# Substitutions in an antibody Fv against a PadR-like regulator

A glutamate projecting from a helix sat at the heart of this site, surrounded by side chains from the antibody's heavy chain. It belonged to the target, a transcriptional regulator of the PadR-like family, and the binder was an antibody Fv with a heavy and a light variable domain. None of these antibodies was made or assayed, and every structure and effect on binding comes from computation.

Target sequence: MRWFQSGTRRDICILLGGAEDGELPAQKLKTRLERHYDDRIEPQQFYGSIEDLERKGFVESRTDGLSDVYALTGGGERRLRDHYEWMRDRLE

Starting Fv: VH: EVQLVESGGGLVRPGRSLRLSCTVSGFTLSDYEMSWVRQAPGKGLEWISFIRRKKYLYTKEYAASVKGRFTISRDDSKNIAYLQMNSLKTEDTAVYYCTRGGAASSSSGGLSGMQVWGQGTTVTVSS VL: DIQMTQSPSSLSASVGDRVTITCRTSQDDDDDVAWYQQKPGKAPKLLIFDVDKLHTGVPSRFSGSGSGTVFTLTISSLQPEDFAAYYCQQDENGRFTFGQGTRLEIK

In silico complex, binder last:
């Protein structure tokens, strides 16, 4: 999987795929990720990972007022589902 | 017409500094990531630095060969990117290109690769 | 950082030939591979991005493929204007690496 070798990139996609409205504002996404790791995430790591996911076509963004809101693309959803199926097949 | 024009190259002695500029036209710099790539005479391409746009907090990456000596920066209001080169060595002799990534955002999926290149500016570091 | 090794380092071929250039990475990765063409005295130009996607304006005789650690650029029917250097590139989280290049010479 092109993006799943990085724990941060993988977990960003998981949180976006699980979001109730299919999208999350940047600060909320970062806060949920930090809560998941029980640790701070440096801005370099977070925004580097988000930018990489967008450049590679797995995540897209839109501006909502003064903040950015992120969602998976169709390609991101497919890759996430493939990863889920792989996990499910190995654990069940 | 999308264009990148590098300037600031020249002949300098080892240990000195130069600042390269990359002036862009035909697009808004603030919407894109930028890189510098160099090519020594008769050699291949070497990526040296990458800077992300404001929404990614201007985060930067450097090749090991230049980290600590070179600084990439950008002035989005002027549509200019920069490469500050300190402590120059003879092995820094090269043509320096600035490059632009693909279109921002959602509508095109992912757009990887260095899509637009300048013509380059020559830096010669010699005694 | 990931190493990229291109082969061959130079290649002679005739107009109309099918040529293949290979790029190997040091790790099985999740990063994009791109291919560039550079003619003497000119800046490089993008041919292929995301392993197999043709950049706008690139002739359809160019194609890319690969997965894991091995990637290829293929020219299906070599034309005189294809005499150039070719470089692969990977992108690992905003850190880029070029292969050392392949010089394609026309017989």
């Amino acid at each position: 999987m092109r993006w799943f070798q990085s724990g941060t990139r993988r977990d960003i996609c998981i949180l976006l795929g699980g979001a109730e409205d299919g999208e999350l504002p940047a600060q909320k996404l970062k806060t949920r990720l930090e809560r998941h790791y029980d640790d701070r995430i440096e801005p370099q790591q977070f925004y580097g990972s988000i930018e990489d996911l967008e450049r590679k076509g797995f995540v897209e963004s839109r501006t909502d007022g003064l903040s950015d809101v992120y969602a998976l693309t169709g390609g991101g959803e497919r890759r996430l589902r493939d990863h889920y199926e792989w996990m499910r097949d190995r654990l069940e | 017409e999308v264009q990148l024009v590098e300037s600031g190259g020249g002949l300098v002695r080892p240990g000195r500094s130069l600042r390269l500029s990359c002036t862009v036209s035909g697009f808004t710099l603030s919407d894109y990531e930028m890189s510098w790539v160099r090519q020594a005479p008769g050699k291949g391409l070497e990526w040296i630095s990458f800077i992300r746009r404001k929404k990614y907090l201007y985060t930067k990456e450097y090749a090991a060969s230049v980290k600590g000596r070179f600084t990439i920066s950008r002035d989005d209001s002027k549509n200019i990117a920069y490469l500050q080169m300190n402590s120059l060595k003879t092995e820094d002799t090269a043509v320096y290109y600035c490059t632009r990534g693909g279109a921002a955002s959602s509508s095109s999926g992912g757009l990887s690769g260095m899509q637009v290149w300048g013509q380059g500016t020559t830096v010669t570091v010699s005694s | 950082d990931i190493q990229m090794t291109q082969s061959p380092s130079s290649l002679s071929a005739s107009v109309g030939d099918r040529v293949t250039i290979t790029c190997r990475t040091s790790q099985d990765d999740d990063d994009d591979v791109a291919w560039y063409q550079q003619k003497p005295g000119k800046a490089p130009k993008l041919l292929i991005f995301d392993v197999d996607k043709l950049h706008t304006g690139v002739p359809s005789r160019f194609s890319g493929s690969g997965s894991g650690t091995v990637f290829t650029l293929t020219i299906s029917s070599l034309q005189p204007e294809d005499f150039a250097a070719y470089y692969c590139q990977q992108d690992e989280n905003g850190r880029f690496t070029f292969g050392q290049g392949t010089r394609l010479e026309i017989k």

Numbering runs sequentially along each chain and follows no antibody convention. Binder residues are marked heavy or light, and all others are the target's.

In the starting model, that glutamate, Glu51, formed a salt bridge with heavy Arg52 and lay against heavy Glu33, Phe50 and Tyr56. Acidic light-chain residues faced the target's Arg2, Arg9, Arg55 and Lys56. Each step below was built on the best design so far, the incumbent, and compared with it.

Step 1. Heavy Arg52Phe + Ser106Pro + Leu111Asn + Ser112Ala was predicted to weaken binding greatly. Heavy Arg52, in CDR-H2, had rested on Gly48 and paired with Glu51, a charge that phenylalanine cannot balance. In CDR-H3, heavy Ser106 had touched Glu60 and heavy Leu111 had made a backbone hydrogen bond with Arg55. The variant could not be placed reliably, so the lost salt bridge was only one possible cause.

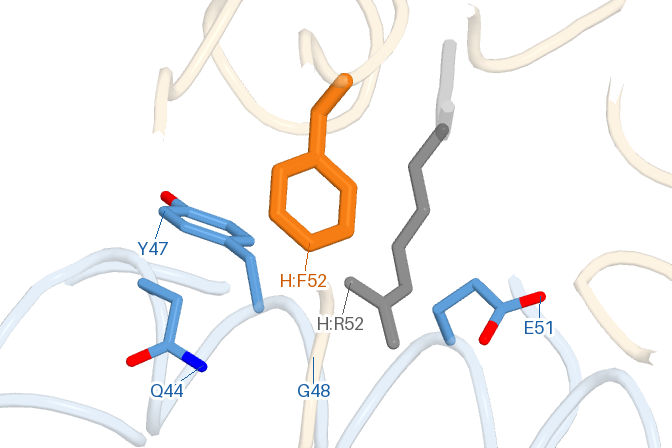
Heavy Arg52Phe is shown near Gln44, Tyr47, Gly48 and Glu51, with the old side chain gray, the new one orange and target residues blue. The close-ups each come from a single predicted structure, whose polar contacts are dashed; only those that persist from model to model count as bonds in the text.

Step 2. With heavy Tyr56Arg + Leu57Ser + Leu111Phe and light Asp32Ser, predicted binding became far weaker. Heavy Tyr56, in CDR-H2, had laid its ring against Tyr47, Ile50 and Glu51 while hydrogen bonding to Glu54. Heavy Leu57 had covered Pro43 and Tyr47, and light Asp32 had paired with Arg2. No dependable pose emerged, perhaps because nonpolar packing and a charge pair were removed together.

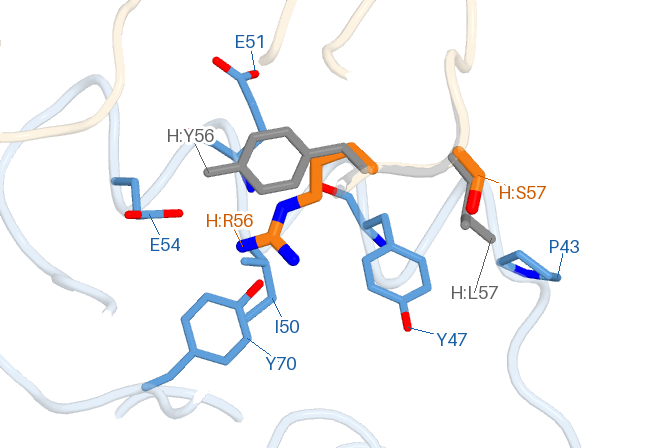
Heavy Tyr56Arg + Leu57Ser is overlaid on the earlier pose beside Pro43, Tyr47, Ile50, Glu51 and Glu54.

Step 3. Heavy Arg52Phe + Gly110Tyr + Ser112Asn with light Asp28Gly was predicted to weaken binding sharply. Glu51 again lost its arginine partner. The other three positions had only grazed the target, although a tyrosine at heavy 110 might have crowded the helix around Arg55. The model settled on no clear arrangement that could separate these effects.

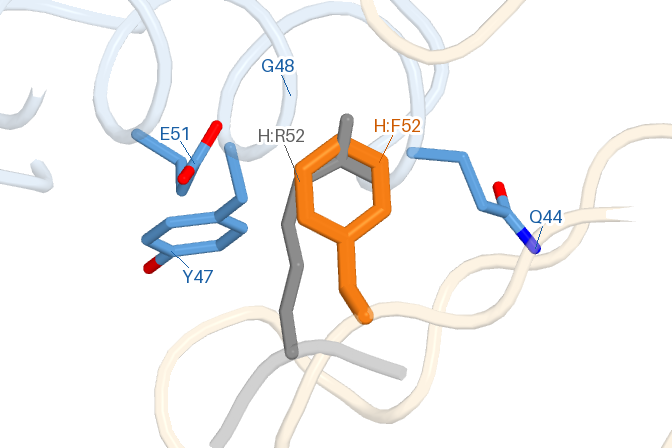
Heavy Arg52Phe is shown with the target's Gln44, Tyr47, Gly48 and Glu51.

Step 4. For heavy Tyr56His with light Asp30Tyr + Asp91Glu, the prediction was much weaker binding. Histidine kept a ring at heavy 56, but a smaller one, probably unable to cover Ile50 and reach Glu54 at once. Light Asp91, in CDR-L3, had formed a salt bridge with Arg55, whereas light Asp30 had no steady partner. The pose became uncertain, suggesting that even chemically similar replacements may not fit.

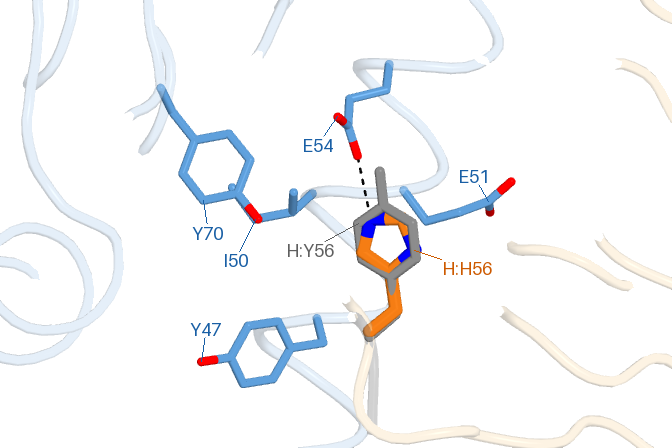
Heavy Tyr56His is shown among Tyr47, Ile50, Glu51, Glu54 and Tyr70.

Step 5. Heavy Tyr56Arg + Leu111Glu with light Val51Glu was predicted to weaken binding severely. Arginine might seem a good match for Glu51 and Glu54, but it lacks the broad ring that had covered Tyr47 and Ile50. Heavy Leu111 had bonded to Arg55 through its backbone, and light Val51 had made no lasting contact. With no trustworthy complex to inspect, the cause remained open.

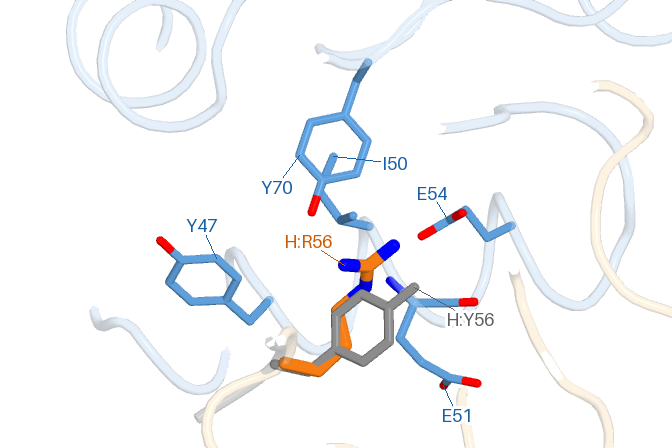
Heavy Tyr56Arg is laid onto the earlier pose near Tyr47, Ile50, Glu51 and Glu54.

Step 6. Heavy Gly102Ala was predicted to leave binding essentially unchanged. Neither residue at this CDR-H3 position held a steady contact with the target, so the added methyl group apparently had nothing to offer. The starting design remained the incumbent.

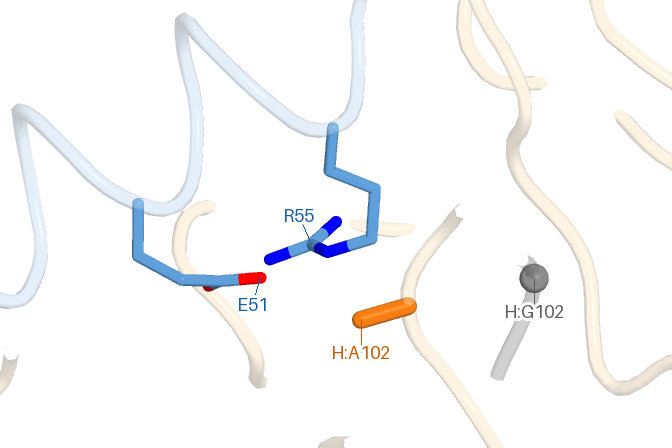
Heavy Gly102Ala is shown with Glu51 and Arg55, the old binder laid onto the new pose.

Step 7. Heavy Arg52His + Lys55Arg + Leu57Val with light Asp29Arg brought a large predicted weakening of binding. Heavy Lys55 had paired with Glu54 and reached Ser61 and Asp68 on the target's strands. Arginine preserved that charge in a bulkier form, while the shorter, mostly neutral histidine at heavy 52 was probably a poor partner for Glu51. The variant had no convincing placement, and no single substitution could be blamed.

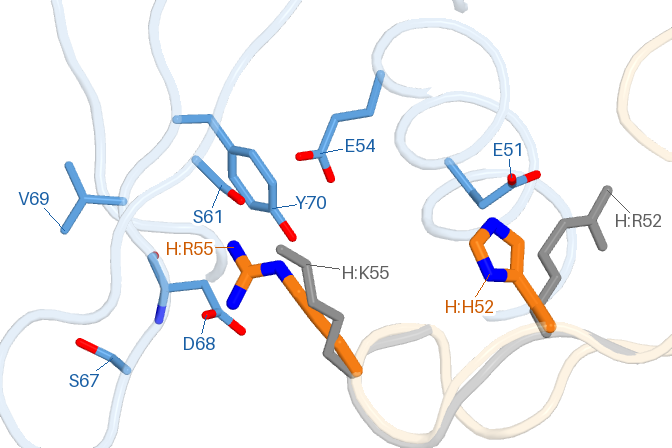
Heavy Lys55Arg + Arg52His is overlaid on the earlier pose near Glu51, Glu54, Ser61, Asp68 and Tyr70.

Step 8. Heavy Ala103Pro + Ser106Gly + Ser107Glu + Ser108Glu was predicted to strengthen binding. These CDR-H3 positions did little directly: heavy 106 loosened its contact with Glu60, and the others had no stable partner before or after. Elsewhere, heavy Arg53 gained a salt bridge with Glu54. The altered loop may have helped the Fv settle differently, though the credit belonged to the set as a whole. This variant became the incumbent.

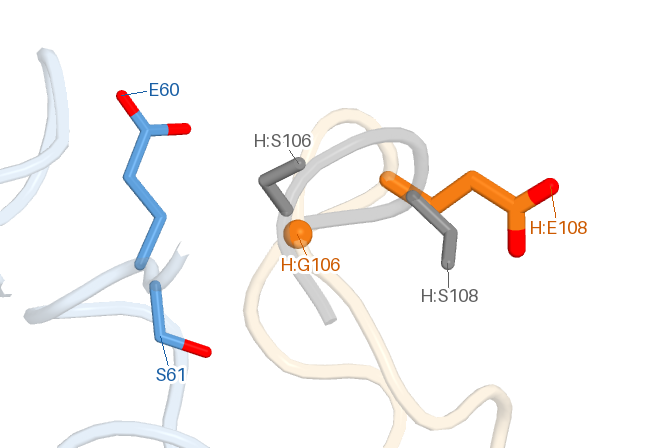
Heavy Ser106Gly + Ser108Glu is shown near the target's Glu60 and Ser61.

Step 9. Heavy Tyr56Val with light Asp30Lys + Asp31Tyr + Glu92His was predicted to weaken binding drastically. In the incumbent, heavy Tyr56 also touched Tyr70, and light Glu92 formed a salt bridge with Arg2. Valine offered neither the ring nor the hydroxyl, and the light chain lost negative charge opposite a basic surface. Either change could explain why no reliable pose was found.

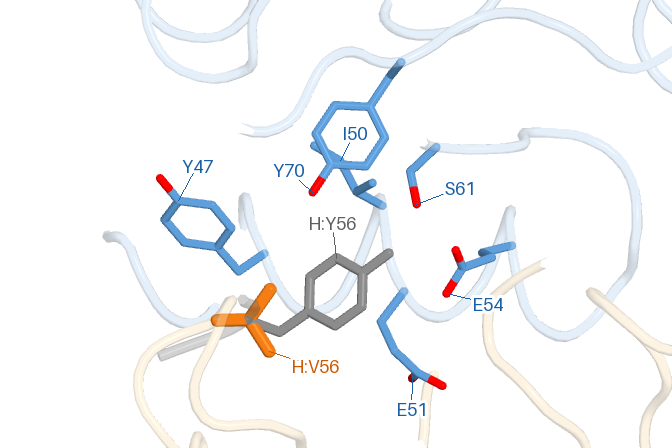
Heavy Tyr56Val is laid onto the earlier pose beside Tyr47, Ile50, Glu51, Glu54 and Tyr70.

Step 10. After heavy Tyr56Thr with light Asp28Glu + Asp30Tyr + Gly94Asp, binding was predicted to be far weaker. Threonine retained a hydroxyl, but probably too near the backbone to reach Glu54. Light Asp28 had made a backbone hydrogen bond to Gln5, and light Gly94 had brushed Asp52 and Arg55, where a new acid could meet repulsion as well as attraction. The resulting complex was too uncertain to interpret.

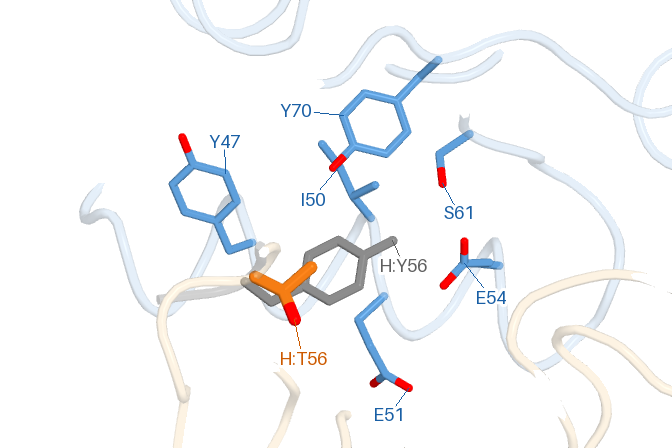
Heavy Tyr56Thr is overlaid on the earlier pose with Tyr47, Ile50, Glu51, Glu54 and Tyr70.

Step 11. Heavy Leu57Glu was predicted to weaken binding. Glutamate still lay against Tyr47, as leucine had, but the salt bridge between heavy Arg53 and Glu54 disappeared. A carboxylate is costly to pull out of water and was probably a poorer neighbor for the aromatic ring. Keeping a contact did not guarantee keeping its value.

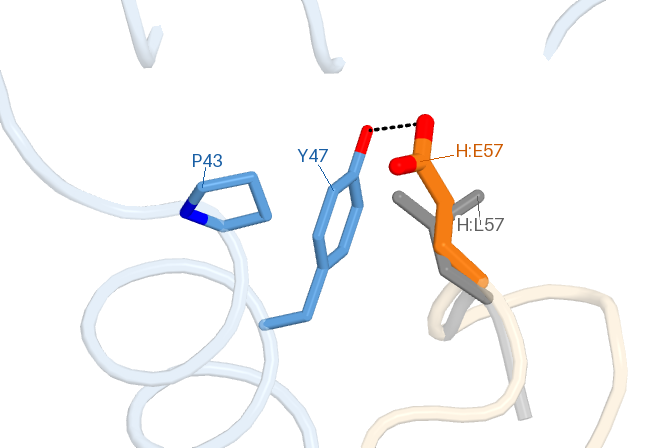
Heavy Leu57Glu is shown next to Pro43 and Tyr47.

Step 12. Light Asn93Glu weakened binding in the prediction. This CDR-L3 residue stayed against Asp52 and gained a salt bridge with Arg9, while light Asp28 added a backbone hydrogen bond to Arg2. However, heavy Arg53 lost Glu54 and heavy Tyr56 lost its packing on Ile50. In this setting, the local gain seemed to be outweighed by a poorer fit of the heavy chain.

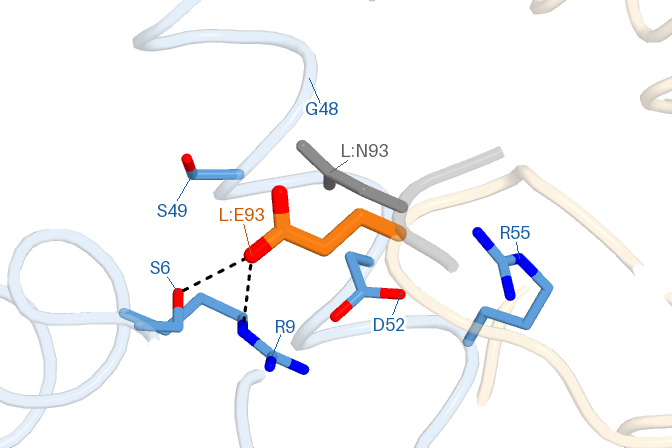
Light Asn93Glu is shown among Arg9, Gly48, Ser49, Asp52 and Arg55.

Step 13. Heavy Gly102Ala, now made on the incumbent from step 8, was predicted to weaken binding. The position still had no steady target contact, but the link from heavy Arg53 to Glu54 was lost. The contacts did not explain how. One possibility is that the altered CDR-H3 needed glycine's flexibility more than the original loop had.

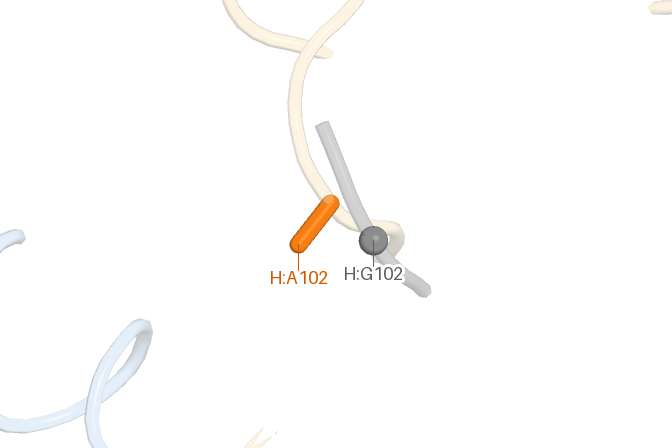
Heavy Gly102Ala is shown with no target residue close enough to be drawn.

Step 14. Heavy Glu33Ser with light Asp91Gln + Asn93Glu was predicted to strengthen binding. The pose shifted, and heavy Ser33, in CDR-H1, hydrogen bonded to Glu51 where two acids had faced each other. Light Gln91 gave up the salt bridge with Arg55 and the backbone bond to Lys56, but removed a negative charge near Asp52. Light Glu93 paired with Arg9, rested on Gly48 and hydrogen bonded to Ser49, though its own charge lay close to Asp52.

Because light Asn93Glu alone had been unfavorable, the gain appeared to depend on one or both of its companions, plausibly through relief of repulsion. It came despite the loss of the heavy Arg53 salt bridge, which was evidently dispensable here. All three substitutions passed into the new incumbent.

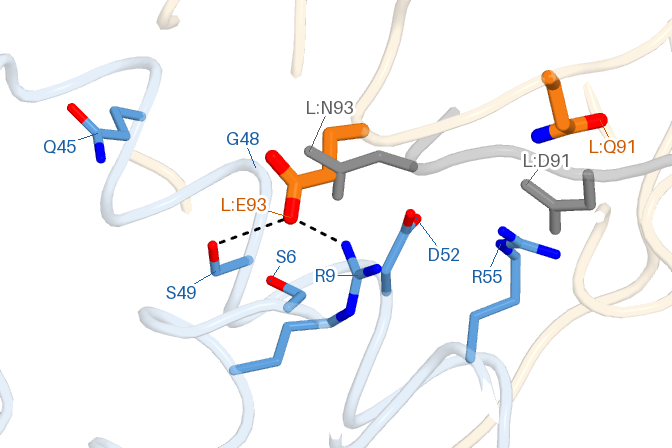
Light Asn93Glu + Asp91Gln is shown near Arg9, Gly48, Ser49, Asp52 and Arg55.

Step 15. With light Asp30Asn, predicted binding grew stronger. Asparagine kept this CDR-L1 position against Arg2 and Trp3 but lost a backbone hydrogen bond to Lys56, and light Asp28 lost its own to Arg2. In exchange, light Gln27 hydrogen bonded to Arg2 and light Asp31 to Trp3. Removing one charge from a run of aspartates may have let the loop lie more comfortably along the target's N-terminus. The variant took over as incumbent.

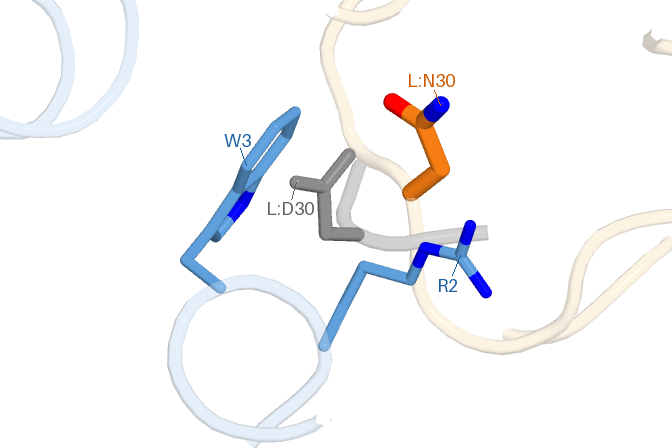
Light Asp30Asn is shown against Arg2 and Trp3.

Step 16. Heavy Tyr56Lys + Thr59Ser with light Asp29Phe was predicted to weaken binding by a wide margin. Lysine could in principle pair with Glu54, but could hardly replace the ring's packing on Tyr47 and Ile50. Heavy Thr59 had rested on Pro43 and Gln44, and light Asp29 on Met1 and Arg2. All three contact points changed together, and the model found no firm position for the Fv.

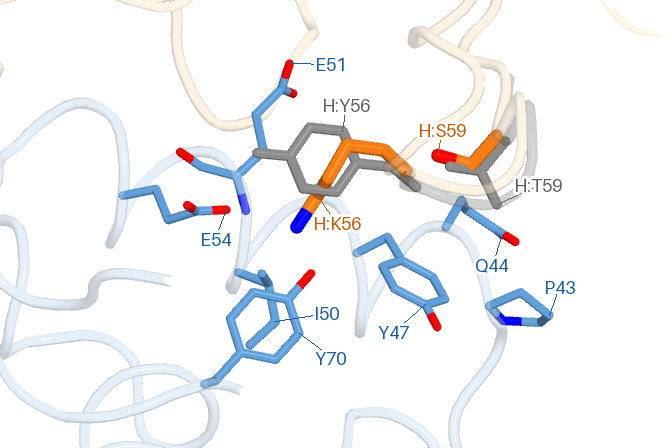
Heavy Tyr56Lys + Thr59Ser is overlaid on the earlier pose near Pro43, Gln44, Tyr47, Ile50 and Glu54.

Step 17. Heavy Ser33Leu + Leu57Val + Gly106Pro with light Asp31Ile led to a prediction of much weaker binding. Heavy Ser33 had hydrogen bonded to Glu51, and light Asp31 had bonded to Trp3 and paired with Lys56. Leucine and isoleucine side chains can do none of this, and valine shortened the reach toward Tyr47. Stranded polar groups were a plausible cause, but no credible pose confirmed it.

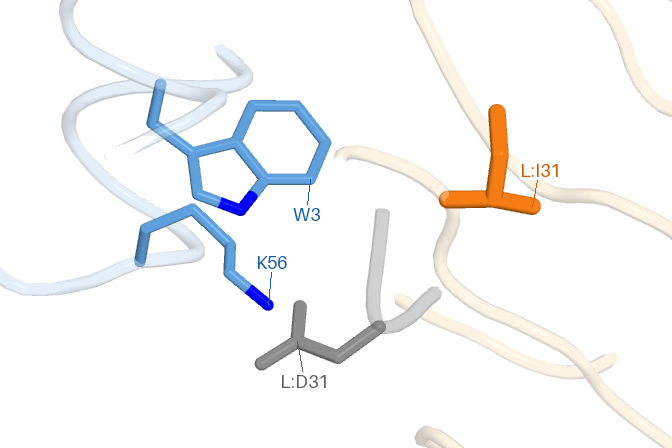
Light Asp31Ile is laid onto the earlier pose beside Trp3 and Lys56.

The best design overall was the incumbent from step 15. It carried heavy Glu33Ser + Ala103Pro + Ser106Gly + Ser107Glu + Ser108Glu and light Asp30Asn + Asp91Gln + Asn93Glu. It was predicted to bind far more strongly than the starting Fv, with moderate confidence in the modelled interface.

Final Fv: VH: EVQLVESGGGLVRPGRSLRLSCTVSGFTLSDYSMSWVRQAPGKGLEWISFIRRKKYLYTKEYAASVKGRFTISRDDSKNIAYLQMNSLKTEDTAVYYCTRGGPASGEEGGLSGMQVWGQGTTVTVSS VL: DIQMTQSPSSLSASVGDRVTITCRTSQDDNDDVAWYQQKPGKAPKLLIFDVDKLHTGVPSRFSGSGSGTVFTLTISSLQPEDFAAYYCQQQEEGRFTFGQGTRLEIK

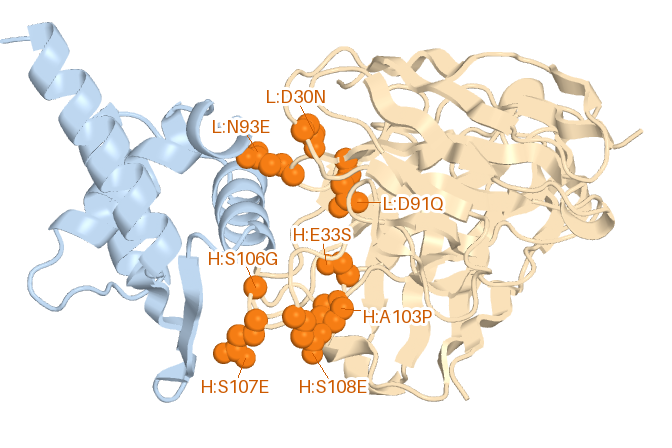
The whole final complex is shown with the target pale blue, the binder pale orange and side chains that differ from the start as orange spheres.

On the heavy side, the predictions favored positive and hydrogen-bonding partners for the target's acids: heavy Arg52 and a small, neutral Ser33 for Glu51, and heavy Lys55 for Glu54. They favored tyrosine at heavy 56, covering Tyr47 and Ile50 while bonding to Glu54, and leucine over glutamate at heavy 57. Every variant that replaced heavy Arg52 or Tyr56 fared far worse, although each carried other substitutions too.

On the light side, the predictions favored acids with basic partners: light Asp31 and Asp32 at Lys56 and Arg55, and light Glu92 and Glu93 at Arg2 and Arg9. Light Glu93 appeared in an improved design only alongside heavy Ser33 and light Gln91, and a neutral amide was preferred at light 30, against Trp3. The changes to avoid appeared to be stripping the packing from Tyr47 and Ile50, putting nonpolar side chains where the target's charges need partners, and adding a salt bridge at the expense of the fit elsewhere.